Changes to a nanobody designed against a RelE/ParE family toxin

The starting design was a 125-residue nanobody modelled against a RelE/ParE family toxin from a type II toxin-antitoxin system. Its CDR1 and CDR3 loops lay across a helical face of the target and reached a neighbouring strand.

Target sequence: MFKIRWMPEAEQEYYSTLEYWIEHNKSTEYSLKIMQEVERFEEILISNPHLGKTTNTELSVLKITMLNQFYIYYKVTQRTINIIAFKSTHEDHHKHGLGI

Starting design: QVQLVESGGGLVQAGGSLRLSCAASGFTELIRVMAWFRRAPGKEREFVAAIRLRDGRTYYADSVKGRFTISRDHAKNTVSLQMNSLRPEDTAVYYCAARWLKFHPEVTPESFAYWGQGTRVTVSA

The two are predicted to dock like this:
């Protein structure tokens, strides 16, 4: 059975995203929707670890798009799904840090 | 912001009991795990107990299993720690902590984002 592990950077990005939308909307409603969708994918990944699309073959990084607005980047080790990044689709992340 | 307020600390004799409470406010529907940590004088914070709020699953440090019980108030995001058969080595400041991640496997201080101010528990011989 696979376990979910969030790397420190991914955890920070996730919390920052949730806090941003709470402040932007003055409401928890969208952040709760984001959180519920993340939890849904976490449960799916436990049973189907390779659901995501390969985005960097050399680093074995997989990507899930959620809500058409966010990417979850992860790697699969022996029994662990390692969440390595959580990014908005509007972030310029592929040319300046991730090699993806 | 999530705010956590502990209560129920005090002085108690060895063998006695004490019940701590932690009340969460502000954006509480995002909280997935609440936990108790403690810090004895001169030591690092150590894990005591945790509860997953959605399914009620509980976790305990070996040093407190069978003596301490973490539970939640069904009406609110409030958790309690029932501490029975208290020993002098249970003397510490007890901290409530919360996080939004549900599936993270670790129960270390670094895995919790929100913290209370702590409540002091003193167990005398």

All structures and outcomes were computed, and none was confirmed by experiment. Numbering is sequential along each chain and follows no antibody scheme.

In CDR1, binder F27, E29 and L30 covered target I22, T28, S31, L32 and M35, while binder R32 formed a salt bridge with target E39. In CDR3, W100 and L101 settled around target Y15, and binder F103 lay against target I4, E42, E43 and I46. Binder K102 and E106 paired with target E43 and R5, respectively. Each mutant was made from, and compared with, the best design up to that point, called the working design.

Against the target, L30E/H104L was predicted to perform far worse than the starting design. No reliable pose emerged. Placing a carboxylate where leucine had touched target M35 may have been costly, but its effect could not be separated from that of H104L.

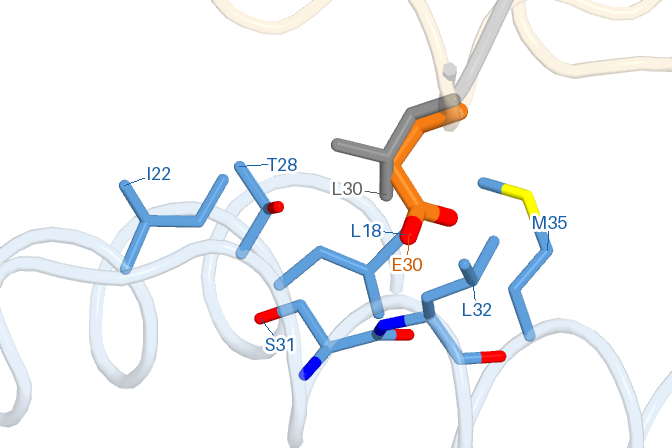
L30E laid onto the earlier pose near target I22, T28, L32 and M35, with the old side chain gray, the new one orange and target residues blue. Throughout, dashed lines are the polar contacts of just the one model drawn; the text counts only contacts that most of the models share.

The E29M mutant was expected to bind less strongly. Glutamate had hydrogen-bonded to target T28 and touched L32, whereas methionine only grazed T28. Binder L101 and F103 also lost contacts, so the cost may have arisen partly in CDR3.

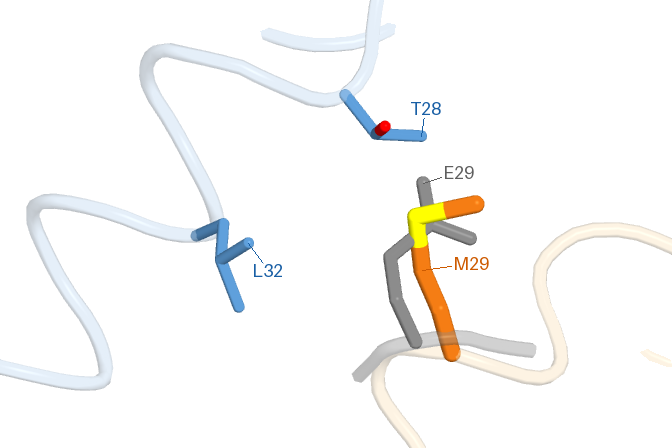
E29M beside target T28 and L32.

R54S/F103Y/V107F/A113G made the modelled interaction stronger and became the working design. Tyrosine kept the ring against target I4, E42 and E43, gave up I46 and added a hydrogen bond to E43. Binder S54, F107 and G113 made little or no contact. A ring bearing a hydroxyl plausibly suited this partly nonpolar, partly acidic patch, although no change was tested alone.

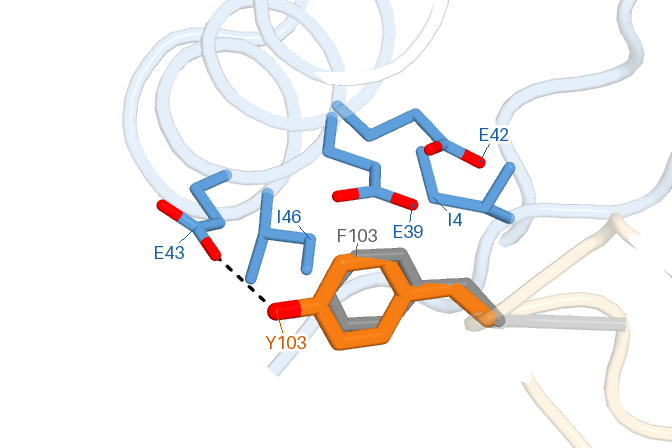
F103Y among target I4, E39, E42, E43 and I46.

With E106D/S111K, predicted binding improved, and both changes were carried forward. The shorter aspartate retained the salt bridge to target R5. Where serine had scarcely reached the target, lysine formed a salt bridge with E11 and a hydrogen bond to the W6 backbone. These gains may have outweighed the contacts lost by binder Y114, but the credit belonged to the pair.

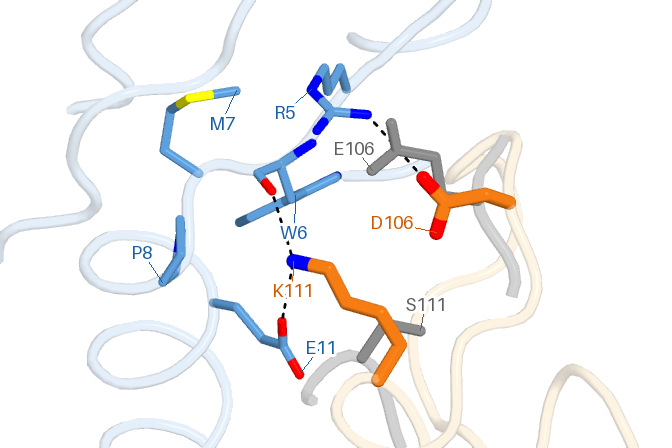
S111K and E106D near target R5, W6 and E11.

In the prediction, R32D/Y103R performed far worse than the working design. It could not be placed with confidence. Aspartate presumably turned an attraction to target E39 into repulsion, while arginine removed the aromatic ring beside target I4. Either could have contributed.

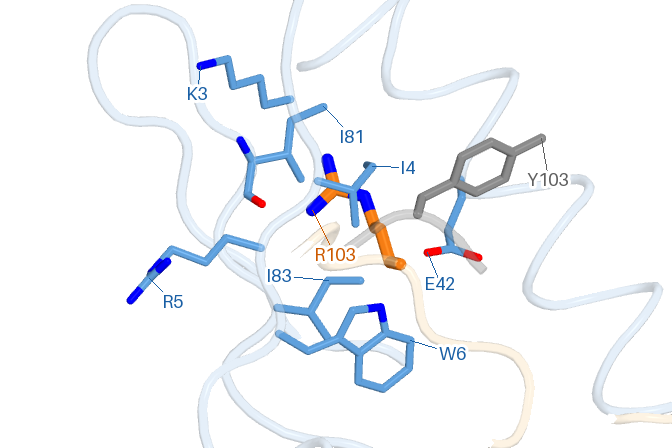
Y103R laid onto the earlier pose near target K3, I4, R5, W6 and E42.

The R99V mutant was expected to bind far less strongly. Valine rested against target Y15, which arginine had only brushed, so local contacts did not explain the drop. Binder H104, however, lost its hold on target R5 and W6, suggesting that R99 helped maintain the shape of CDR3.

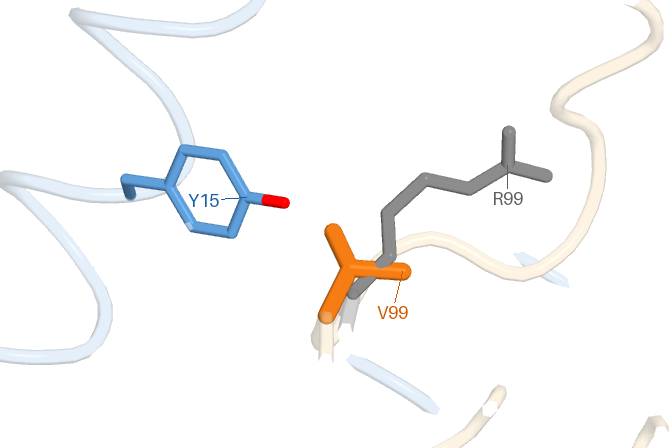
R99V beside target Y15.

K102H made the computed interaction weaker. Histidine still touched target E39 but lacked the salt bridge to E43. That loss need not have been the cause, since a rigid ring may simply have fitted less well than a flexible chain.

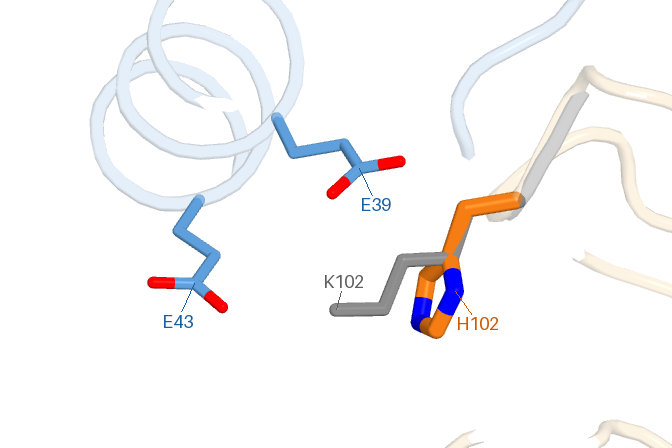
K102H beside target E39 and E43.

With P105I, predicted binding improved, and the change joined the working design. Proline had leaned on target R5. Isoleucine touched both K3 and R5 and formed a backbone-to-backbone hydrogen bond with target I4. Proline lacks an amide hydrogen and restricts the backbone, so replacing it probably helped the loop pair with the strand. The gain came despite the loss of the salt bridge from binder D106 and a backbone hydrogen bond from binder L101.

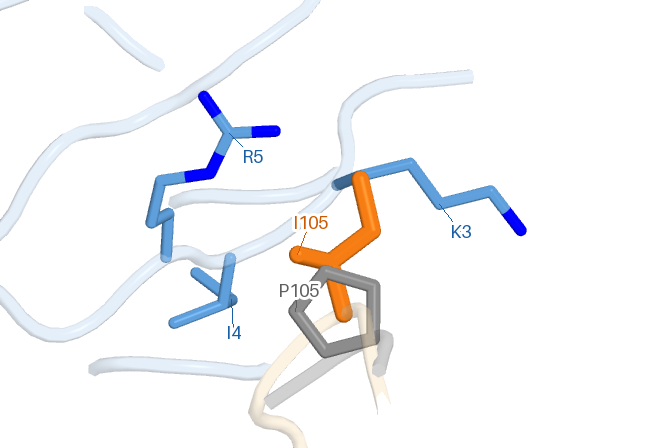
P105I alongside target K3, I4 and R5.

The K102A mutant was predicted to perform on par with the working design and was not retained. Alanine stayed against target E39 without bridging to E43, and binder Y103 gained contact with E39. The salt bridge thus appeared dispensable here, pointing to poor fit as histidine's earlier problem.

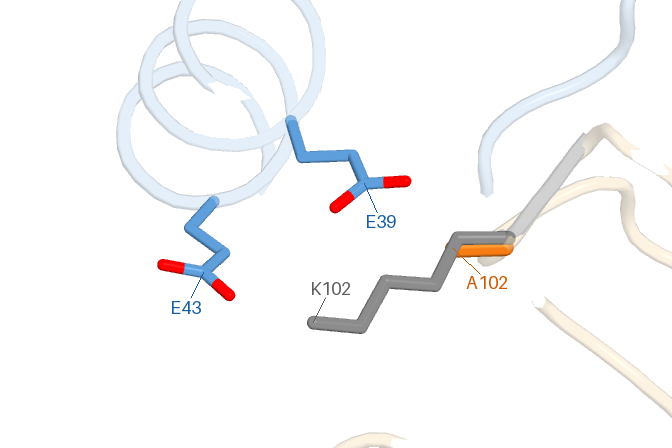
K102A beside target E39 and E43.

The E29R mutant was expected to bind about as strongly, and glutamate was kept. Arginine traded the hydrogen bond to target T28 for contact with L32. Neither that bond nor a negative charge seemed essential.

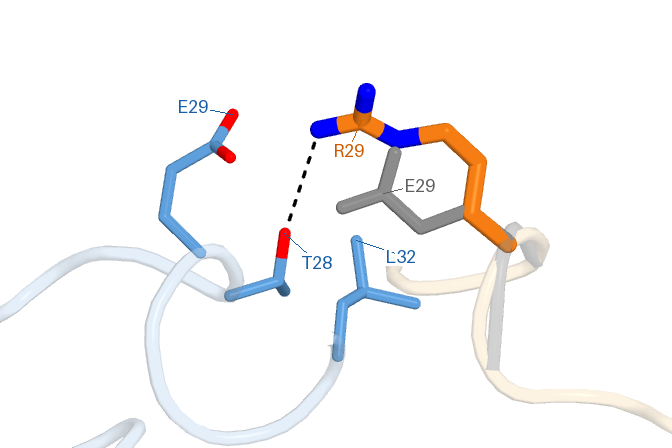
Binder change E29R near target T28, E29 and L32.

E29Y/Y103R/H104T/Y114F made the modelled interaction far weaker. No dependable pose was found. The replaced binder residues had hydrogen-bonded to target T28, E43, the W6 backbone and E19, respectively. Y103R had now appeared in two large losses, though always with other changes.

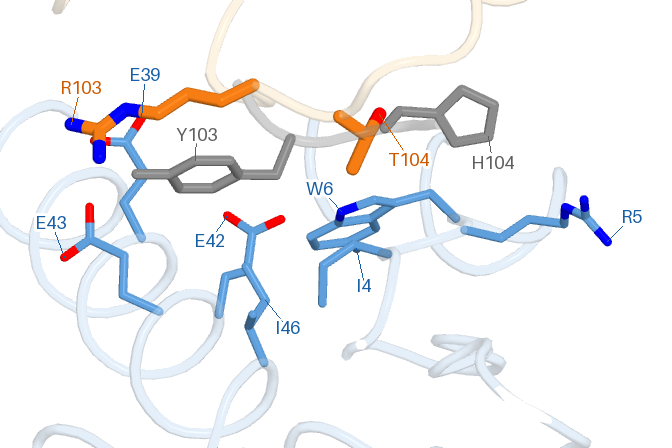
Y103R and H104T laid onto the earlier pose near target I4, R5, W6, E42 and E43.

With L30Y/R99I, predicted binding deteriorated sharply. The mutant's placement was uncertain. Tyrosine may have been too bulky for leucine's position among target I22, T28, L32 and M35, and isoleucine may have disturbed CDR3 as valine seemed to have done.

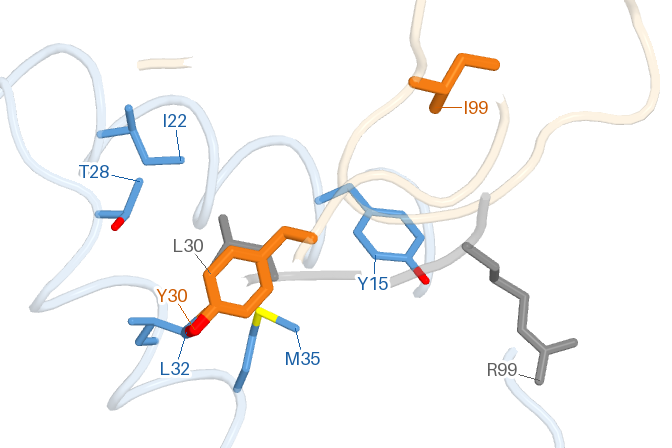
L30Y and R99I with target Y15, I22, T28, L32 and M35.

Against the target, K111W was computed to perform about as well as the working design and was not adopted. Tryptophan gave up lysine's polar bonds but spread over target W6, M7, P8 and E11, while binder D106 regained its salt bridge to target R5. These gains apparently balanced the losses.

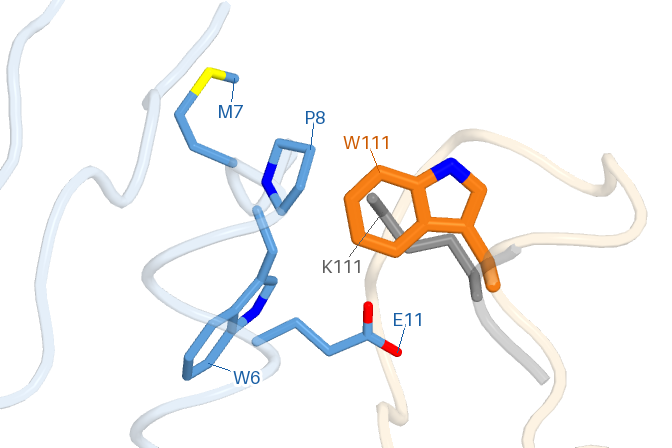
K111W beside target W6, M7, P8 and E11.

The R32K/L101V/Y103M/E110N mutant was expected to bind far less strongly. It yielded no trustworthy pose. Valine may have underfilled the space among target W6, E11, Y14 and Y15, but the loss of the binder's arginine at 32 or its ring at 103 could also have mattered. Binder E110 had made little contact.

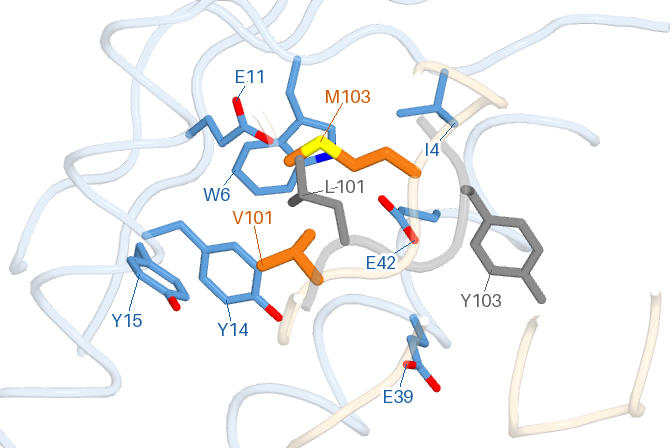
L101V and Y103M among target I4, W6, E11, Y14, Y15, E39 and E42.

L30I/Y103T made the predicted interaction far weaker. Isoleucine lost leucine's contact with target I22. Threonine still touched target I4 and hydrogen-bonded to E42, but no longer lay against E42 and E43. Binder W100, K102 and H104 also lost contacts, suggesting that one or both changes had loosened the wider interface.

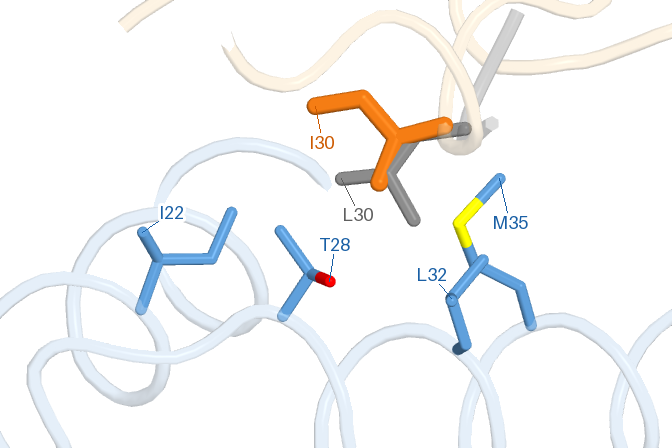
L30I among target I22, T28, L32 and M35.

With E110H/K111V, modelled binding deteriorated. Histidine made no consistent contact, and valine only skimmed target E11. Valine probably offered neither lysine's polar bonds nor tryptophan's broad surface, although E110H may have shared the responsibility.

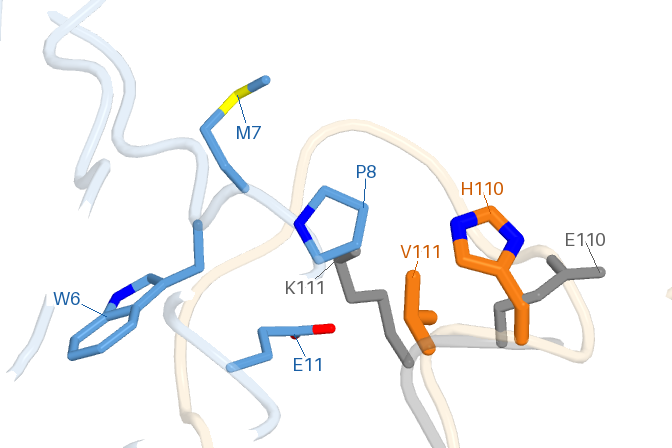
K111V and E110H near target W6, M7, P8 and E11.

The F107Y/K111S mutant was predicted to match the working design, which stayed unchanged. Neither aromatic residue at 107 engaged the target steadily, and serine lost lysine's bonds to target W6 and E11. Binder I105 gained contact with target I4, and binder D106 again paired with target R5, possibly in compensation. Lysine at 111 therefore appeared replaceable in this setting.

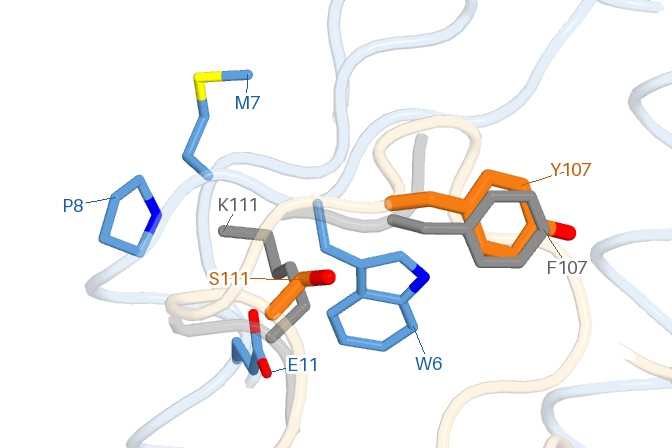
K111S and F107Y with target W6, M7, P8 and E11.

The best design overall was the one obtained with P105I, carrying R54S/F103Y/P105I/E106D/V107F/S111K/A113G. Its interface was modelled with confidence, and its predicted binding was far better than that of the starting design.

Final design: QVQLVESGGGLVQAGGSLRLSCAASGFTELIRVMAWFRRAPGKEREFVAAIRLSDGRTYYADSVKGRFTISRDHAKNTVSLQMNSLRPEDTAVYYCAARWLKYHIDFTPEKFGYWGQGTRVTVSA

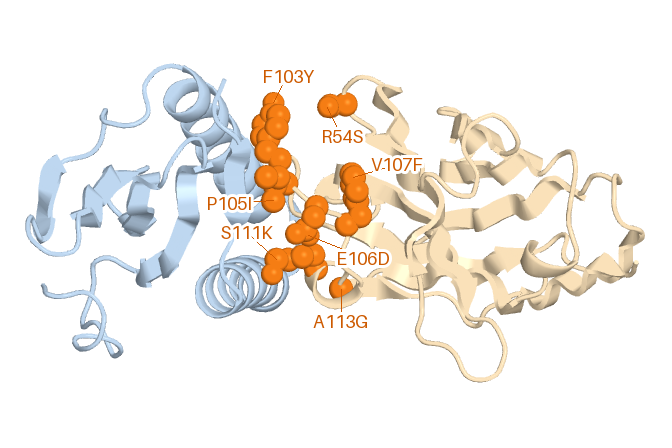
The final complex, with the target pale blue, the binder pale orange and side chains that differ from the start as orange spheres.

Taken together, the predictions favored a binder that covered the target's helices with nonpolar side chains and hydrogen-bonded to its strand. Binder L30 occupied the patch around target I22 and M35, binder W100 and L101 surrounded target Y15, and binder R32 paired with target E39, although none was varied alone. Toward the strand, the favored binder had an aromatic ring at 103, histidine at 104 against the target W6 backbone, and isoleucine in place of proline at 105, the only gain traced to a single change. Binder R99 was worth keeping despite its scant contact.

The predictions tolerated glutamate or arginine at binder position 29, lysine or alanine at 102, and lysine, tryptophan or (alongside F107Y) serine at 111. They disfavored methionine at 29, histidine at 102 and valine at 99, along with E110H/K111V and every combination that replaced L30 or removed the ring at 103.